Shaping a nanobody against a HEPN domain-containing protein

The nanobody in this run covers a helical surface of a HEPN domain-containing protein, where a patch of hydrophobic side chains is bordered by lysines and a glutamate. Every structure and outcome here is a model's prediction, and none comes from an experiment.

Target sequence: MIKEFQYYINNNLVRKGSPDKIEAEALIKKAEGRIKFSIKTREINENTAPYIFEDIYECLREASQSLMSLKGYKPYSHEVIISFFKKFCNFEEQDVDTFNRYRILRNKTIYRGERVSSEKCKEALNFLVIFLPKIKKEFILQI

Starting nanobody: EVQLVESGGGLVQAGGSLRLSCVASGITLEDRFMAWYRQPPGNERDWVATILDDLTGSADSVKGRFTVSRDNAKNTLYLQMNSLEPEDTATYYCWDFSNKIWGQGTLVTVSS

In silico complex, binder last:
């Protein structure tokens, strides 16, 4: 399902431009803001889980896209991010596969009306706590 | 001014335990997204453990041995390190994701 990165370039699903540190930093700040103002501020239950899950996913997506912006890539599809990870990053395959499963789940909620249980949302939150630091390491935010 | 100051490092025998502290000033640590990182000699900083509110996660290399915790009354982040191995030798740093600041680090040396 996930193609090599060149496929997405050839099919205009990612655009290459100049590295954009300002955009990359803005995306990281937006991701962190979701934690501070949305994810941390709500209790996970059956009513809140779909919305908190979306914010968890978007937090990870924005942090991941910041890595792409540092290299000048602008994705037009979320699956490009998975291909970018495989080509340019040293993440464990398990983590990449888990993020891809959450991308697929998010798409199912949009196209098939699938609901996100509180248990699945809590699993996603656990993943955020583990994977976001690894993305931040790749971002090279160590001062 | 926001500062993070790590302490509690030292020389310890393999199999031993240490507790590291990270005292914050200029910010309140309550409910913050904080982490411990470590830098082995001659290497890059590696993630060790994260705390977000009361939820924690840790790197596979330290899972089950290291525990991150927070004492809000003392404005202090802790890293309890058990069953230490020589490979845990590193300078340990605390990190605040929101302010993007590091402490100065505390050295842990684990002898075999």

Residues are numbered sequentially along each chain, without an antibody numbering scheme. Substitutions are always in the binder. Each trial modifies the reference, the best design so far, and is judged against it.

1. What happens with T to S at position 50 and F to P at position 97? T50, in CDR2, rests on target V129 and P133, while F97, in CDR3, leans on target K136. Computed binding drops sharply. The model cannot place the binder reliably. Both substitutions remove nonpolar surface and proline constrains the backbone, so either could be responsible.

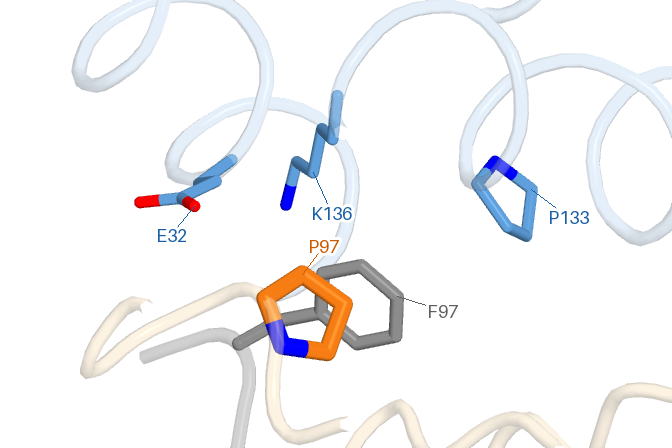
F to P at position 97 near target E32, P133 and K136, with the old side chain gray, the new one orange and target residues blue. Throughout, dashed lines are the polar contacts of just the one model drawn; the description keeps to bonds found in a majority of the models.

2. How about F to Y at position 97 with K to D at position 100? F97 meets target K136, and K100, also in CDR3, lies against target E32 with its positive charge close to K136. The design is far less likely to bind, by the model. No dependable pose emerges. Aspartate might repel E32, though the two substitutions cannot be separated here.

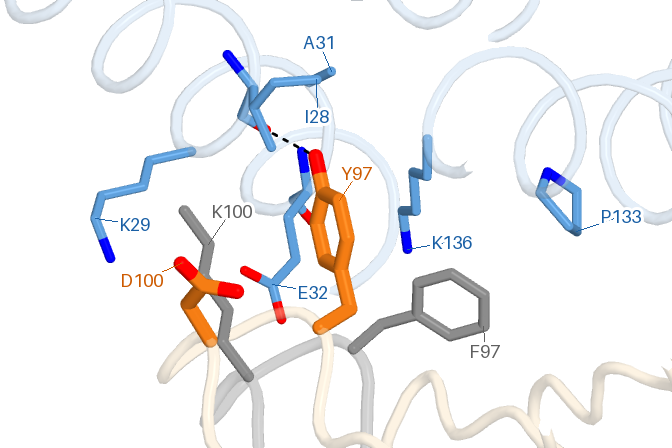
F to Y at position 97 and K to D at position 100, with target K29, E32, P133 and K136.

3. What follows from F to M at position 33 and K to S at position 100? F33, in CDR1, touches target I35 and L132, and K100 sits by target E32 and K136. Computed binding goes up greatly, and this becomes the reference. M33 keeps those partners and adds target V129 and P133, while S100 hydrogen-bonds to E32. Binder D53 gains a salt bridge to target K40, though binder D31 loses its backbone hydrogen bond there. A flexible hydrophobic chain and relief of charge repulsion may both help.

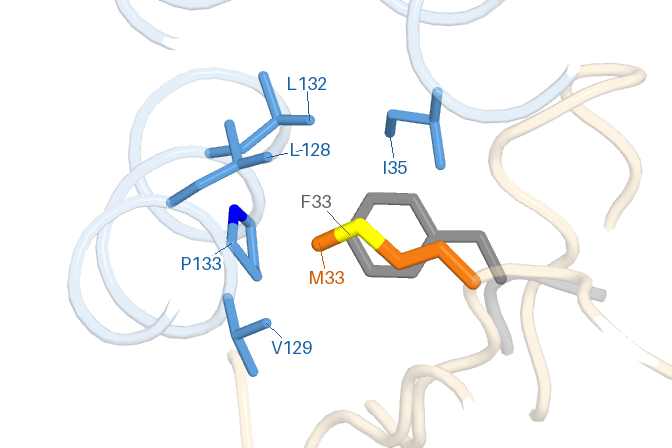
F to M at position 33, with target I35, V129, L132 and P133.

4. What does T to E at position 50 do? The threonine sits against target V129 and P133. The predicted effect is strongly negative. The binder has no settled placement, plausibly because a longer, charged side chain suits this nonpolar spot poorly.

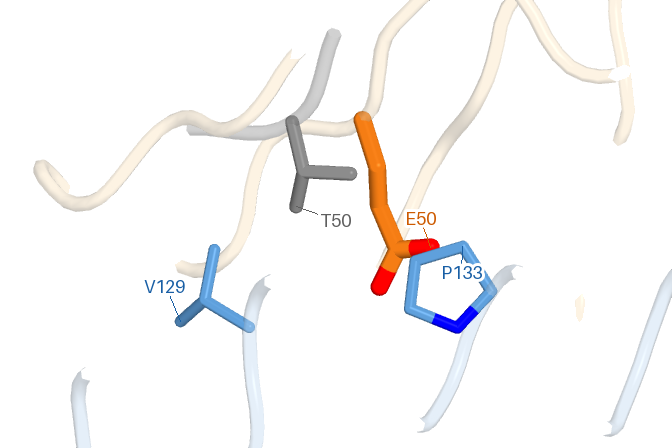
T to E at position 50, beside target V129 and P133.

5. And F to H at position 97? In the current reference, F97 lies against target E32, L132 and P133. Computed binding falls a long way. The pose becomes uncertain, suggesting that a smaller, more polar ring cannot replace phenylalanine's hydrophobic face.

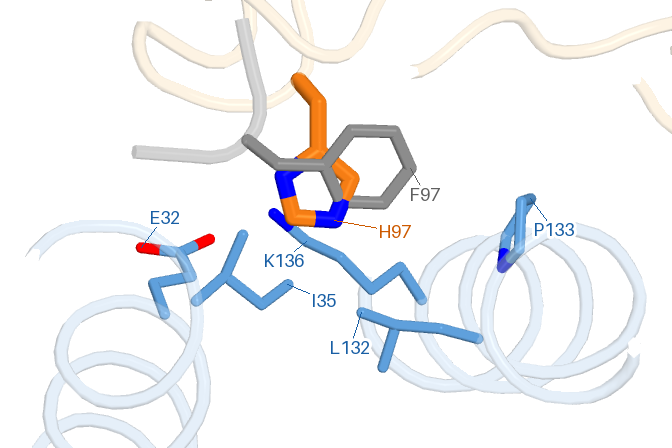
F to H at position 97, with target E32, L132, P133 and K136.

6. What comes of M to I at position 33 plus F to T at position 97? M33 spans target I35, V129, L132 and P133, and F97 shares the last two and meets target E32. By the model, binding is much less likely. I33 only grazes methionine's partners, and T97 turns to target K136, touching it and forming a backbone hydrogen bond. Thinner coverage of the hydrophobic patch probably explains the loss.

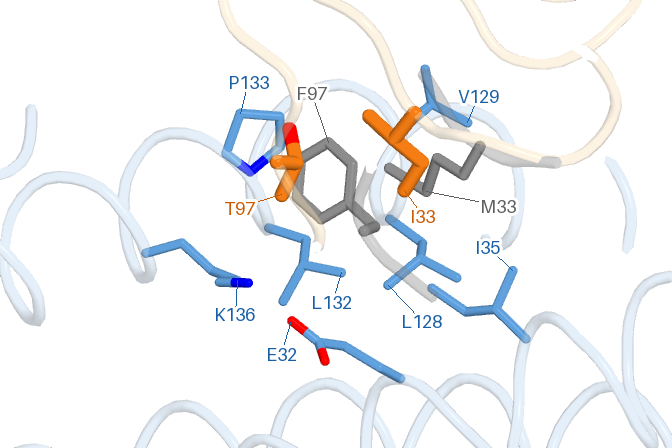
M to I at position 33 and F to T at position 97, with target I35, V129, L132, P133 and K136.

7. How does G to N at position 57 fare? This CDR2 glycine just brushes target V129 and I130. Computed binding goes down steeply. N57 touches I130 and hydrogen-bonds to the backbone of target N126, but the pose shifts and binder M33 leaves target I35 and V129. The added side chain seems to displace more valuable contacts.

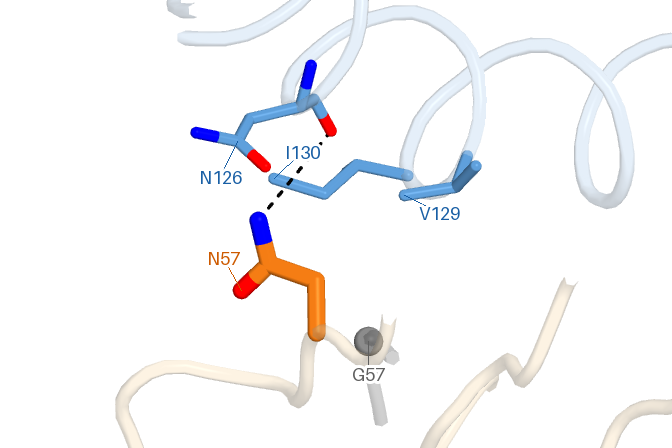
G to N at position 57, with target N126, V129 and I130.

8. What about L to N at position 52? The CDR2 leucine nestles against target K40 and V129. The predicted effect is large and negative. The model finds no convincing arrangement, perhaps because an amide cannot reproduce leucine's nonpolar fit.

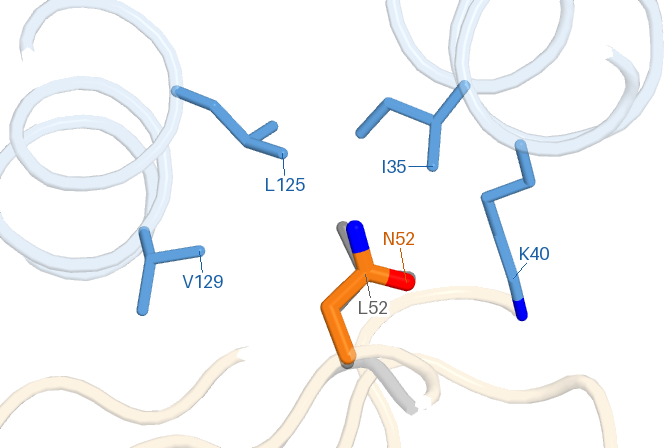
L to N at position 52, with target I35, K40, L125 and V129.

9. Where does R to Y at position 32 lead? Binder R32, in CDR1, holds its positive charge near target K36. Computed binding goes up, making this the new reference. Y32 lies against K36, binder D31 forms a salt bridge with that lysine, and binder E30 and D31 gain backbone hydrogen bonds to target K40. Removing the repulsion probably lets the loop settle closer.

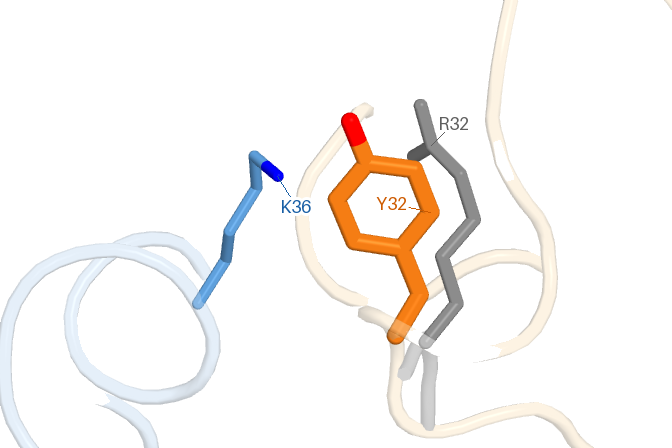
R to Y at position 32, beside target K36.

10. What results from L to I at position 52 and W to G at position 95? L52 now reaches target I35, K40, L125 and V129, and W95, in CDR3, rests on target K136. The model rates this design far less likely to bind. I52 retains only K40, G95 makes no lasting contact, and binder D31 loses its links to target K36 and K40. Lost packing at either position could account for it.

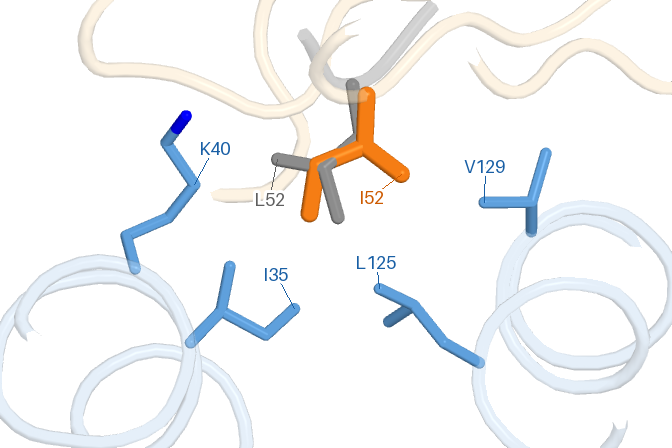
L to I at position 52, with target I35, K40, L125 and V129.

11. How do M to L at position 33 and L to F at position 55 play out? M33 covers target I35, V129, L132 and P133, while L55, in CDR2, touches target L125, N126 and V129. Computed binding goes down. L33 keeps only I35, and F55 trades V129 for target K122. Both leave V129, a possible cause, and binder D31 again loses its lysine contacts.

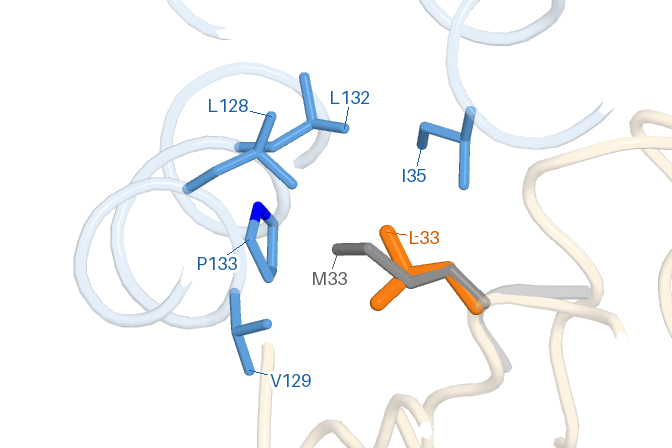
M to L at position 33, with target I35, V129, L132 and P133.

12. What does F to Y at position 97 do alone? F97 contacts target E32, L132 and P133. Computed binding is essentially unchanged, and the reference stays. Y97 keeps E32 and L132 and exchanges P133 for target I35, although binder E30 and D31 lose their bonds to the target's lysines. Keeping a six-membered ring appears sufficient. This casts suspicion on D100 in trial 2, though the background differed.

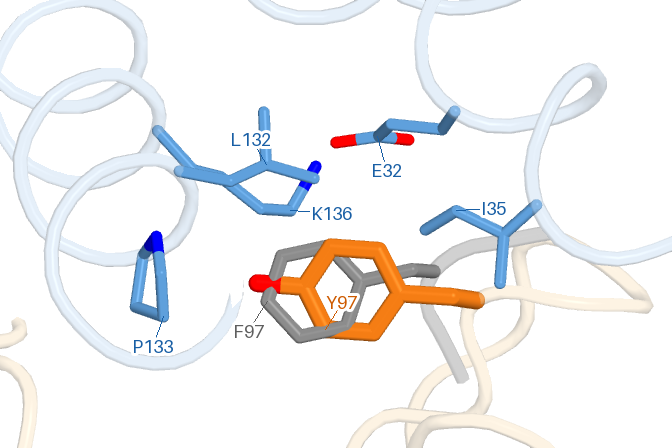
F to Y at position 97, with target E32, I35, L132 and P133.

13. What of T to I at position 50 with D to F at position 53? T50 touches target V129 and P133, and D53, in CDR2, pairs with target K40. The predicted effect is heavily negative. No trustworthy pose remains. Isoleucine may crowd its site and phenylalanine cannot form a salt bridge, but neither is tested alone.

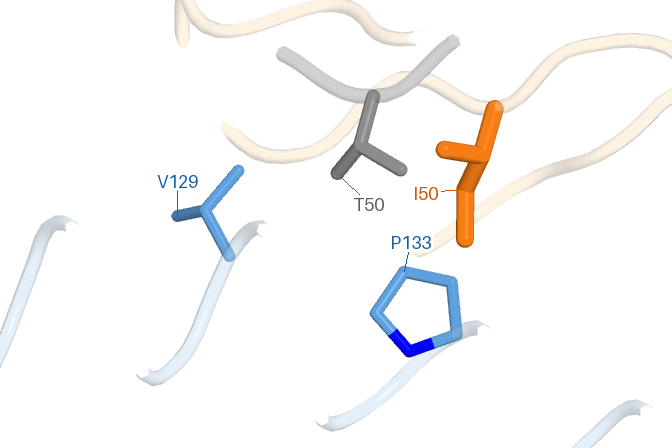
T to I at position 50, beside target V129 and P133.

14. How does M to I at position 33 behave by itself? Methionine stretches across target I35, V129, L132 and P133. Binding becomes far less likely, by the model. The binder cannot be positioned with confidence. Since isoleucine is also hydrophobic, methionine's unbranched reach is probably what matters.

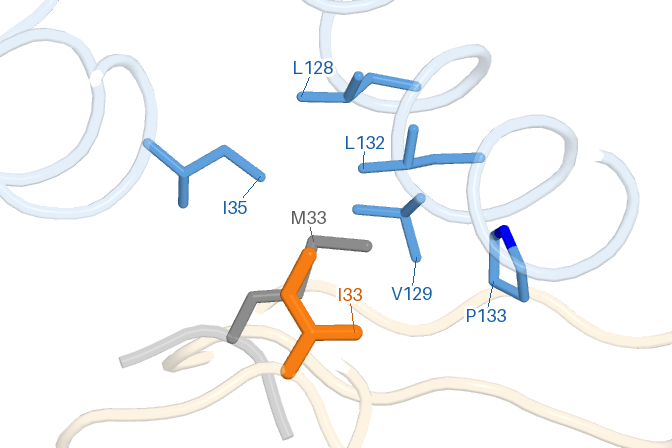
M to I at position 33, with target I35, V129, L132 and P133.

15. What happens with S to Y at position 100? The serine hydrogen-bonds to target E32. Computed binding declines sharply. Y100 loses that bond and merely skims target K136, while binder Y37 loses its contact with K136. The ring may be too bulky to sit where serine does.

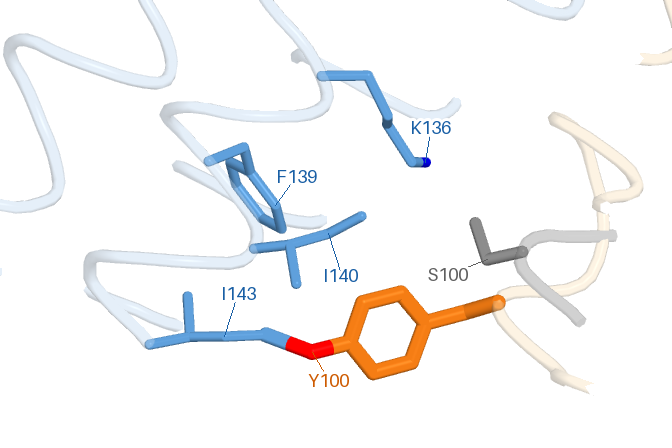
S to Y at position 100, with the old binder laid onto the new pose and target K136, F139, I140 and I143.

16. And T to E at position 56? This CDR2 threonine has only glancing contact with target V129. The predicted effect is neutral, so the reference is kept. E56 is just as marginal, which presumably explains why its charge matters little.

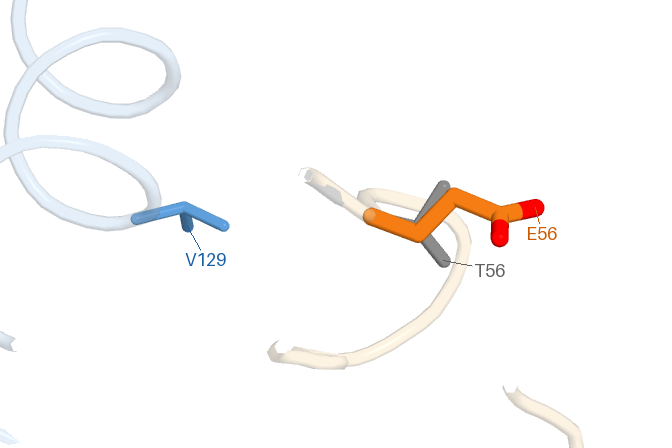
T to E at position 56, near target V129.

17. What follows from D to Q at position 53 and S to H at position 98? D53 forms a salt bridge with target K40, and S98, in CDR3, hydrogen-bonds to the backbone of target E32. Computed binding goes down. Q53 touches K40 and hydrogen-bonds to its backbone, while H98 moves against target K36 and F37. The salt bridges from binder D31 and D53 both disappear, and the new contacts apparently do not compensate.

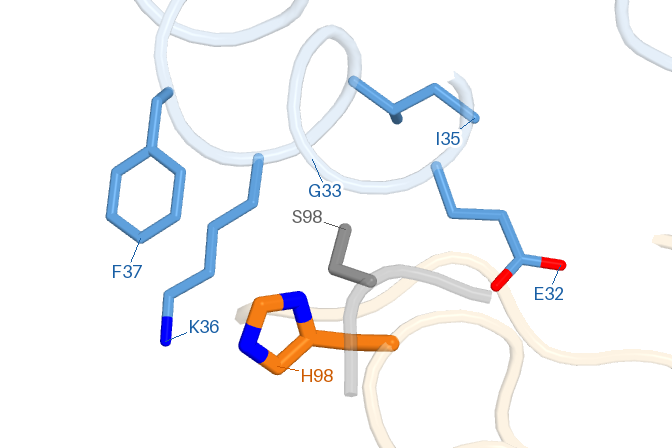
S to H at position 98, with target E32, K36 and F37.

The best design is that of trial 9, carrying R to Y at position 32, F to M at position 33 and K to S at position 100. Its modelled interface is confident, and its predicted binding is far better than the start's.

Final nanobody: EVQLVESGGGLVQAGGSLRLSCVASGITLEDYMMAWYRQPPGNERDWVATILDDLTGSADSVKGRFTVSRDNAKNTLYLQMNSLEPEDTATYYCWDFSNSIWGQGTLVTVSS

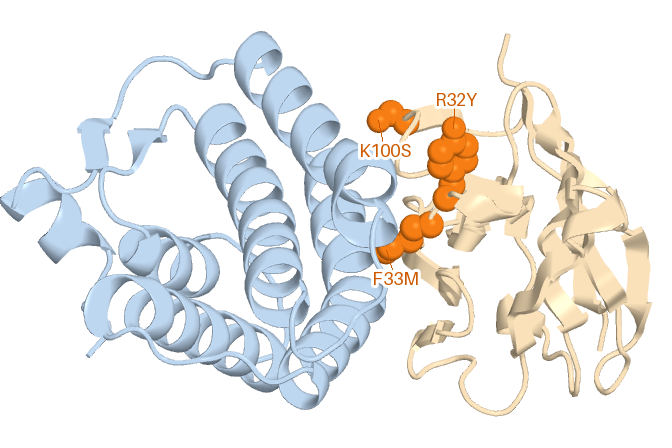
The final complex, with the target pale blue, the binder pale orange and side chains that differ from the start as orange spheres.

The predictions favor close coverage of target I35, V129, L132 and P133, using binder methionine at 33, leucine at 52, threonine at 50 and phenylalanine or tyrosine at 97. Binder L55 and W95, and framework W47, extend that surface, though none is tested alone. Around the rim, the favored design offers binder Y32 and D31 to target K36, binder D53 to target K40, binder D46 to target K137, and small hydroxyls at 98 and 100 to target E32.

In the binder, the predictions argue against positive charge near target K36, branching at 33, glutamate at 50, asparagine at 52 or 57, histidine at 97 and a bulky ring at 100. Position 56, at the edge, accepts a charge with little predicted effect.